# Reading a nanobody interface, swap by swap

The starting design is a nanobody modelled against inositol 2-dehydrogenase/D-chiro-inositol 3-dehydrogenase from Novipirellula artificiosorum.

Target: MGDQANAPANDKITLATIGNGKMMGGSHLPHFVNMPEIQVVAVCDVDTNRRDEAKRIVDQAYGNGDCETYVDYHDILARDDIDAVAIGTPGHWHV

Starting nanobody: QVQLVESGGGLVQPGGSLRLSCAASGIDIRDSWYGWYRQAPGKQRELVARSTDDGGAVYADSVKGRFTISRDNDKSTVYLQMNSLKPEDTAVYYCNILGRVGDTSIRRSSWGQGTQVTVSS

Predicted structure:
């Protein structure tokens, strides 16, 4: 008996990543997908290779294909169902 | 617990002005990225304006030159000054704050409940 209406319910923080450089892809993203309190739901990068690899990491960790991909991080920030974002490389944040 | 309360919306004629406020509690807005979004009936929520780390801002093309985002750190409040309002600006306006979580790369996203802006003659 499935319940499709209530993900990510009360016990998971929905997370998206923005910027998927070496640190994010090699360390942070694999760590996030192994945390039982986190559901990674989206990944964003302007670089197609980094974006595709980030999706692969998430989908393989969860055993599905549900991770959404984005080029423009403003589209991630407009989602009201994302509780947190993890920022990788700050190239588009003017730091 | 982070709470965001928007205010300042209302009914205004075309060409009028409104200033929206977003009072934030439970968060330090000095370390935060902040923005305003809007959602018209039957449409997806869209960016209006959002701060950048260098003290500037990014605006949707449809509002450039008419809207200004700002903040007052002492009052823990984010503002949206809206001038030269058009019927197309009619929407519920939402405040969004991305708050820093410790010294990590993670930002917690918080939303207010929204304030209605209606521009009609």
């Amino acid at each position: 008996m499935g319940d499709q209406a209530n993900a990510p319910a009360n016990d998971k923080i929905t997370l998206a990543t923005i910027g998927n450089g070496k640190m994010m892809g090699g360390s942070h993203l694999p760590h996030f997908v192994n945390m039982p309190e986190i559901q990674v739901v989206a990944v964003c990068d302007v670089d197609t290779n980094r974006r595709d690899e980030a999706k692969r990491i998430v989908d393989q960790a969860y055993g599905n294909g549900d991770c959404e991909t984005y080029v423009d991080y403003h589209d991630i920030l407009a989602r009201d169902d994302i509780d947190a974002v993890a920022i990788g490389t700050p190239g588009h944040w003017h730091v | 617990q982070v709470q965001l309360v928007e205010s300042g919306g209302g009914l205004v004629q075309p060409g009028g002005s409104l200033r929206l406020s977003c009072a934030a509690s439970g968060i330090d807005i000095r370390d935060s990225w902040y923005g305003w979004y809007r959602q018209a009936p039957g449409k997806q929520r869209e960016l209006v304006a959002r701060s950048t780390d260098d003290g500037g801002a990014v605006y949707a093309d449809s509002v450039k030159g008419r809207f200004t985002i700002s903040r007052d750190n002492d009052k823990s409040t984010v503002y949206l000054q809206m001038n030269s309002l058009k019927p197309e600006d009619t929407a519920v306006y939402y405040c969004n704050i991305l708050g820093r979580v410790g010294d990590t790369s993670i930002r917690r996203s918080s939303w207010g409940q929204g304030t209605q802006v209606t521009v009609s003659s």

Numbering is sequential along each chain, not an antibody scheme. All structures and binding changes here are computed, not measured.

The nanobody's CDR3 runs alongside a target strand, with Ser105, Arg107 and Ser109 making backbone hydrogen bonds to target Ile87, Val85 and Asp83. Nanobody Ile106 rests against target Phe32 and Ala86. Framework Tyr37, Leu47 and Trp111 cover the target helix bearing His74, Leu77 and Ala78, while Arg45 forms a salt bridge with target Asp80.

Each mutant is built from the best design so far, called the template, and compared with it. Swaps always alter the nanobody.

## Mutant 1

Problem: What does Ile106Leu do in CDR3?

Solution: Predicted affinity is lower. Leucine trades target Phe32 and Ala86 for Val85 and Ile87, and the pose shifts, pulling nanobody Tyr37 off the target helix. Both side chains are equally large, so branching probably matters.

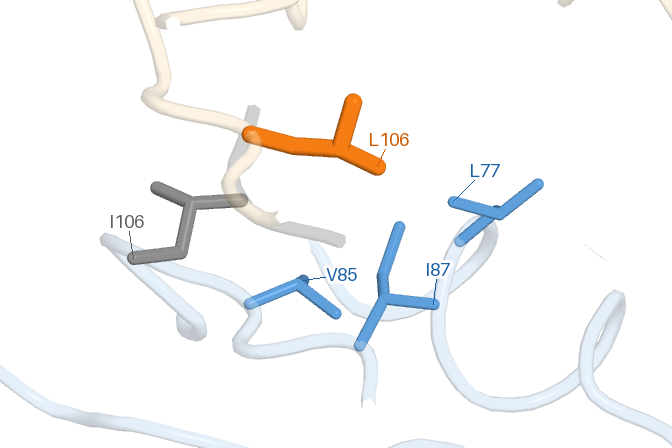
Ile106Leu near target Leu77, Val85 and Ile87, old binder overlaid on the new pose, with the old side chain gray, the new orange and target residues blue. The close-ups each come from a single predicted structure, whose polar contacts are dashed; the description keeps to bonds found in a majority of the models.

## Mutant 2

Problem: How does Arg50Lys + Ile106Thr fare?

Solution: It is far less likely to bind, by the model. No reliable pose emerges. The original residues contact target Leu77 (Arg50) and Phe32 and Ala86 (Ile106). Polar threonine may suit the latter pair poorly, but neither swap is isolated.

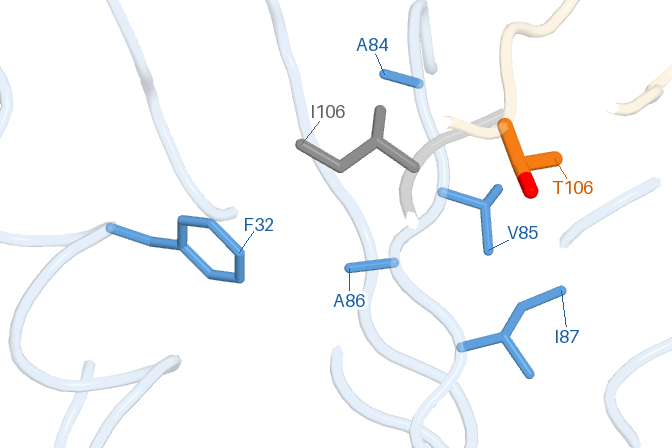
Ile106Thr near target Phe32, Val85 and Ala86.

## Mutant 3

Problem: What follows from Ser105Glu + Arg108Phe in CDR3?

Solution: The pair ranks far lower. Ser105 bonds to target Ile87 and Arg108 grazes Asp83 and Ala84, but the mutant cannot be placed confidently. Added negative charge or aromatic bulk could be responsible.

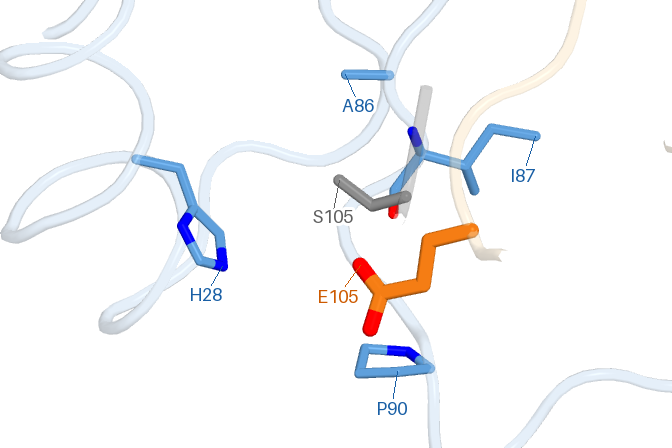
Ser105Glu near target His28, Ala86 and Ile87.

## Mutant 4

Problem: What about Asp53Leu + Ser105Pro?

Solution: This is predicted to be strongly deleterious. No dependable pose results. Asp53, in CDR2, only brushes the target, whereas Ser105 pairs with its strand. Proline lacks a backbone NH and resists strand geometry, making it the likelier, though unproven, cause.

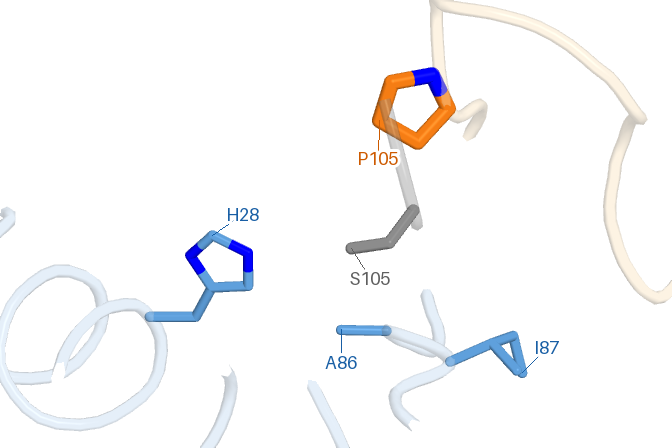
Ser105Pro near target His28, Ala86 and Ile87, overlaid on the earlier pose.

## Mutant 5

Problem: Does Asp53Glu matter?

Solution: It is predicted to be neutral, and the template stays. Aspartate skims target Trp93 and Val95, glutamate only Trp93. Lengthening a peripheral acid apparently changes little.

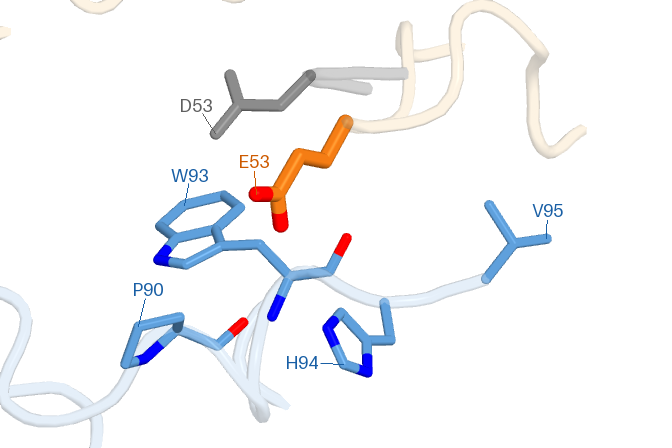
Asp53Glu near target Trp93 and Val95.

## Mutant 6

Problem: How does Arg107Tyr affect the design?

Solution: Predicted affinity is higher, and this becomes the template. The backbone bond to target Val85 survives, while side-chain contact moves from Val85 to Ile87. Nanobody Trp33 also gains target Tyr73 and Leu77. An aromatic ring plausibly suits this nonpolar surface better than a charge.

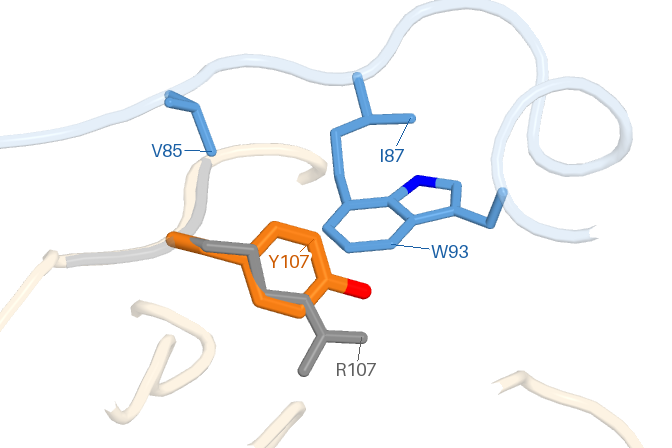
Arg107Tyr near target Val85, Ile87 and Trp93.

## Mutant 7

Problem: What does Arg50Leu do in CDR2?

Solution: It is expected to help and is carried forward. Both residues lean against target Leu77, so the contacts alone do not explain the gain. Removing a charge beside a hydrophobic side chain may contribute.

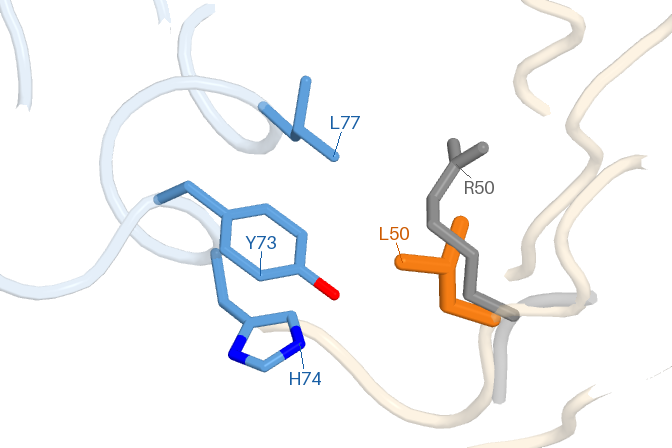
Arg50Leu near target Tyr73, His74 and Leu77.

## Mutant 8

Problem: How does Ile106Asn + Arg108Thr compare?

Solution: It ranks far lower. Ile106 meets target Phe32 and Arg108 lies at the fringe, but neither replacement holds a steady contact, and the nanobody sits differently. Losing a hydrophobic anchor is one possible explanation.

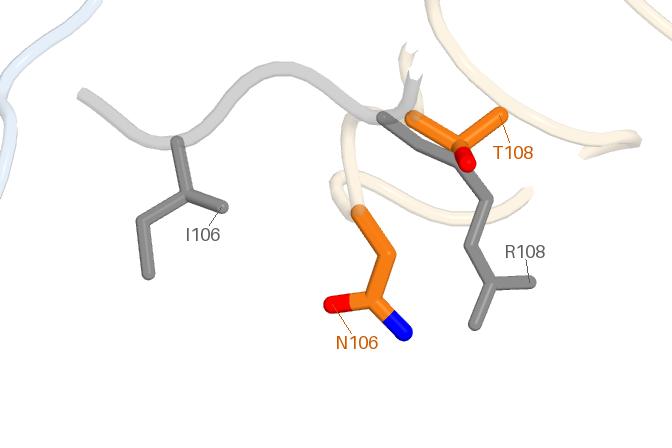
Ile106Asn + Arg108Thr, with the old binder overlaid on the new pose and no target residue in view.

## Mutant 9

Problem: What happens with Trp33Asp in CDR1?

Solution: The swap is expected to hurt. Tryptophan spans target Tyr73, Leu77 and Ile87, whereas aspartate contacts and hydrogen-bonds to Trp93. Nanobody Leu98 also loses target Val85. The new bond seemingly cannot replace broad nonpolar coverage.

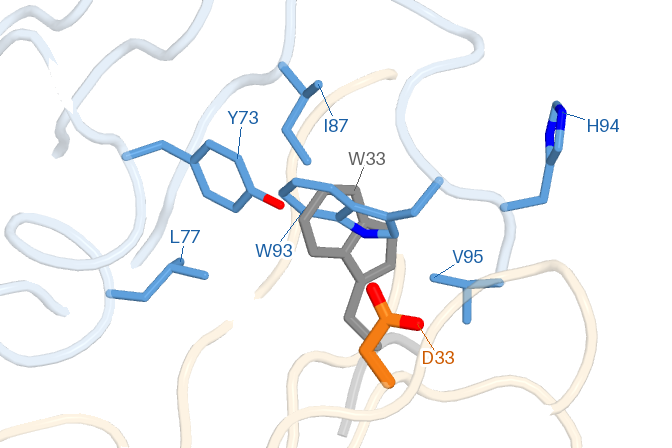
Trp33Asp near target Tyr73, Leu77, Ile87 and Trp93.

## Mutant 10

Problem: What is the effect of Ser105Thr?

Solution: It ranks about level, so serine stays. The backbone bond to target Ile87 persists, and the extra methyl finds no new partner.

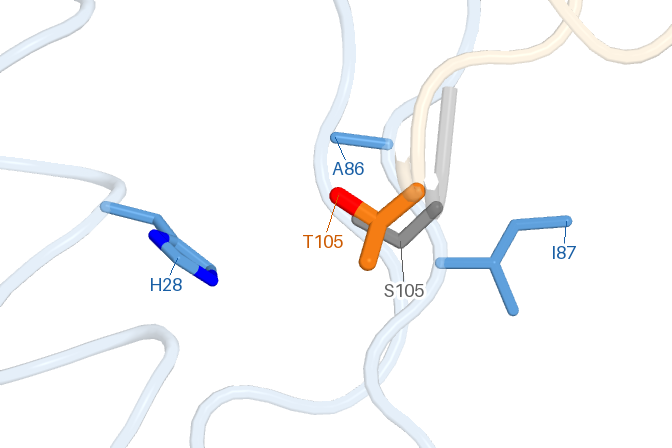
Ser105Thr near target His28, Ala86 and Ile87.

## Mutant 11

Problem: And Ser105Lys?

Solution: Predicted affinity is essentially unchanged, as is the template. Lysine keeps the same bond to target Ile87 and adds no contact, suggesting its charged tip points into solvent.

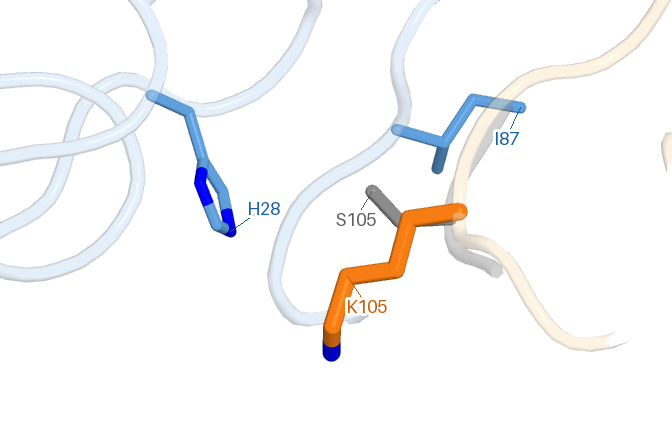
Ser105Lys near target His28 and Ile87.

## Mutant 12

Problem: How does Val58Thr + Tyr107Val fare?

Solution: Binding is much less likely, by the model. In CDR2, Thr58 turns a glancing contact with target His74 into a hydrogen bond. However, Val107 loses target Val85 and Ile87, the pose shifts, and nanobody Arg45 loses its salt bridge. Removing the ring may be responsible, though the swaps come together.

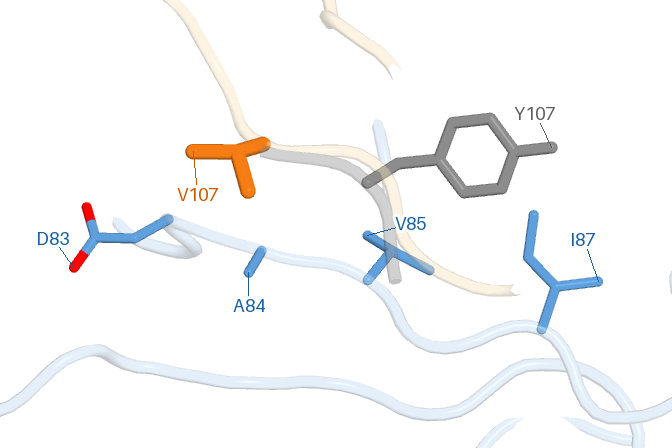
Tyr107Val near target Asp83, Ala84, Val85 and Ile87.

## Mutant 13

Problem: What does Leu50Phe do?

Solution: Predicted affinity drops. Phenylalanine keeps target Leu77 and adds His74, but nanobody Trp33 loses Leu77. The larger ring may crowd its neighbour.

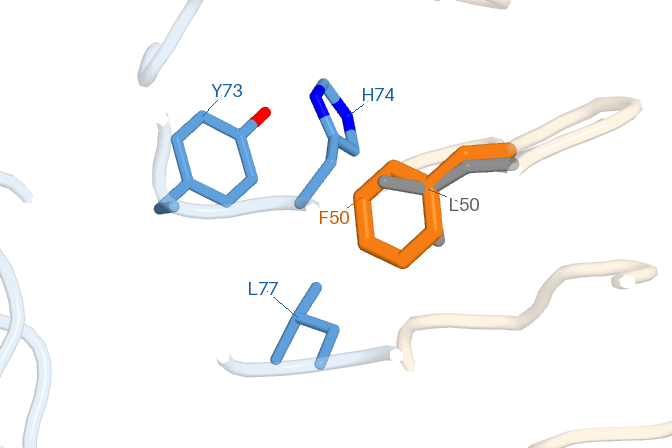
Leu50Phe near target Tyr73, His74 and Leu77.

## Mutant 14

Problem: What happens when Tyr107Arg restores the starting residue?

Solution: It is predicted to be strongly deleterious. Arginine settles against target Ala84, losing the Val85 bond and Ile87 contact as the pose shifts. The starting design holds that bond with arginine, so the effect may depend on Leu50 now being present.

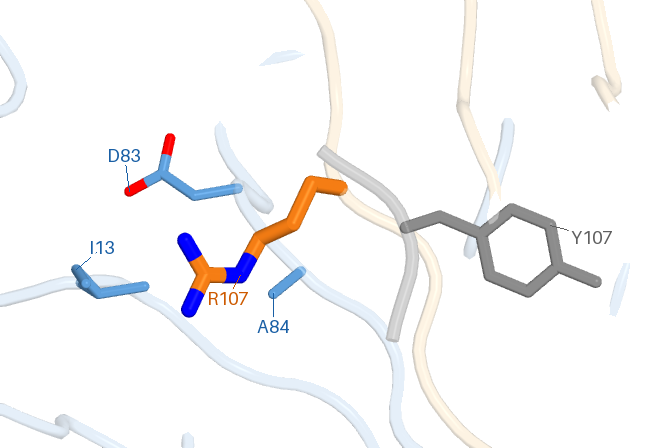
Tyr107Arg near target Ile13, Asp83 and Ala84, old binder overlaid on the new pose.

## Mutant 15

Problem: How does Ser105Leu + Arg108Ile compare?

Solution: The pair is predicted to be beneficial and becomes the template. Leu105 keeps the bond to target Ile87 and reaches Met24, His28 and Ala86, while nanobody Ile106 regains Ala86. Ile108, like arginine, remains peripheral. The contacts point to leucine covering a patch that serine, threonine and lysine miss, but neither swap is tested alone.

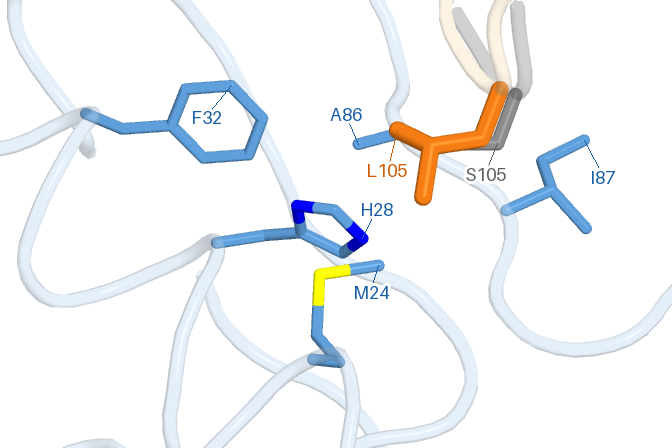
Ser105Leu near target Met24, His28, Ala86 and Ile87.

## Mutant 16

Problem: What follows from Thr52Leu + Ile106Val?

Solution: The mutant ranks far lower. It has no trustworthy pose. In the template, CDR2's Thr52 only skims target Tyr73, while Ile106 sits against Phe32 and Ala86. Shortening isoleucine is the more obvious suspect, but this pair cannot settle it.

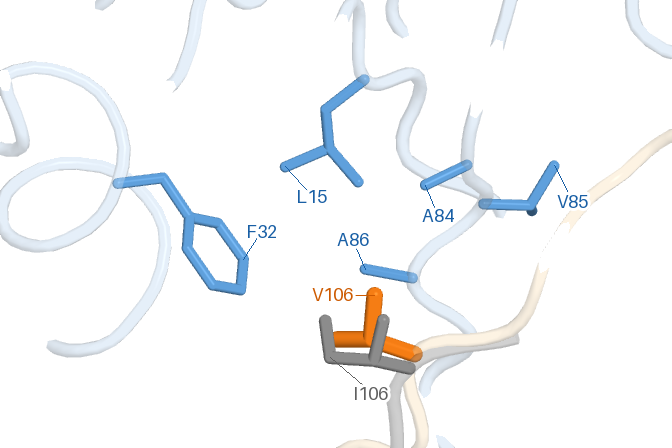
Ile106Val near target Leu15, Phe32 and Ala86.

## Mutant 17

Problem: What about Leu105Trp + Ile108Leu?

Solution: These swaps are expected to hurt badly. The model finds no convincing placement. Tryptophan may overfill leucine's space among target Met24, His28 and Ala86, although the change at peripheral position 108 could contribute.

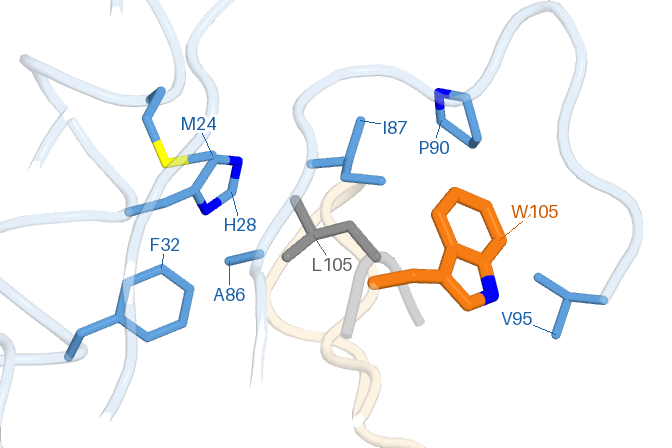
Leu105Trp near target Met24, His28, Ala86 and Ile87.

## Mutant 18

Problem: What does Ile106Val do alone?

Solution: Predicted affinity is far lower. Again no reliable pose emerges, so this swap suffices without Thr52Leu. Valine is just one carbon smaller, suggesting that the fit against target Phe32 and Ala86 needs isoleucine's full reach.

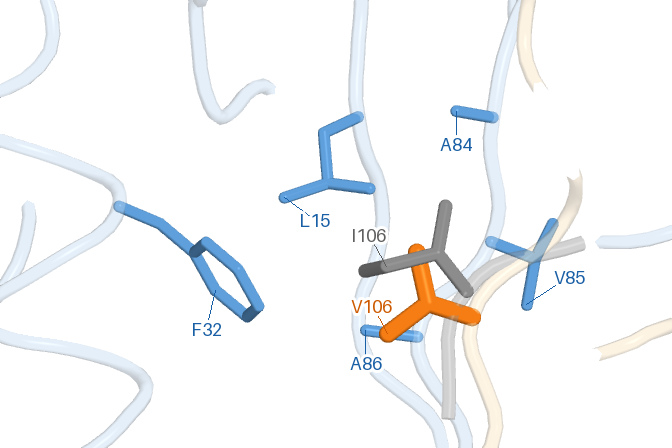
Ile106Val near target Leu15, Phe32 and Ala86.

## The resulting design

The best design is mutant 15, carrying Arg50Leu + Ser105Leu + Arg107Tyr + Arg108Ile. It ranks far above the start, with a confidently predicted interface.

Final nanobody: QVQLVESGGGLVQPGGSLRLSCAASGIDIRDSWYGWYRQAPGKQRELVALSTDDGGAVYADSVKGRFTISRDNDKSTVYLQMNSLKPEDTAVYYCNILGRVGDTLIYISSWGQGTQVTVSS

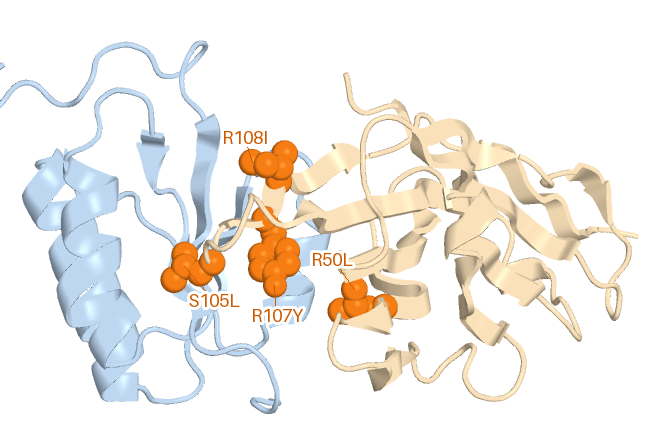
The final complex, target pale blue and nanobody pale orange, with side chains that differ from the start as orange spheres.

## What this target wants

The predictions favor a CDR3 whose backbone pairs with target Asp83, Val85 and Ile87, with well-fitted nonpolar side chains alongside. In the nanobody, that means isoleucine at 106 against target Phe32 and tyrosine at 107 against Ile87. Position 105 tolerates serine, threonine or lysine, but leucine, accompanied by Ile108, reaches target Met24 and His28.

Near the target's Leu77 helix, they favor tryptophan at nanobody position 33 and leucine at 50, although Leu50 is not among the final model's main contacts. Nanobody Tyr37, Leu47, Leu98, Trp111 and the Arg45 salt bridge complete the interface but are never varied.

The predictions discourage even conservative swaps at 106, aspartate at 33, phenylalanine at 50 and arginine at 50 or 107. Glutamate, proline and tryptophan at 105, and valine at 107, are also suspect, though each appears only alongside another swap.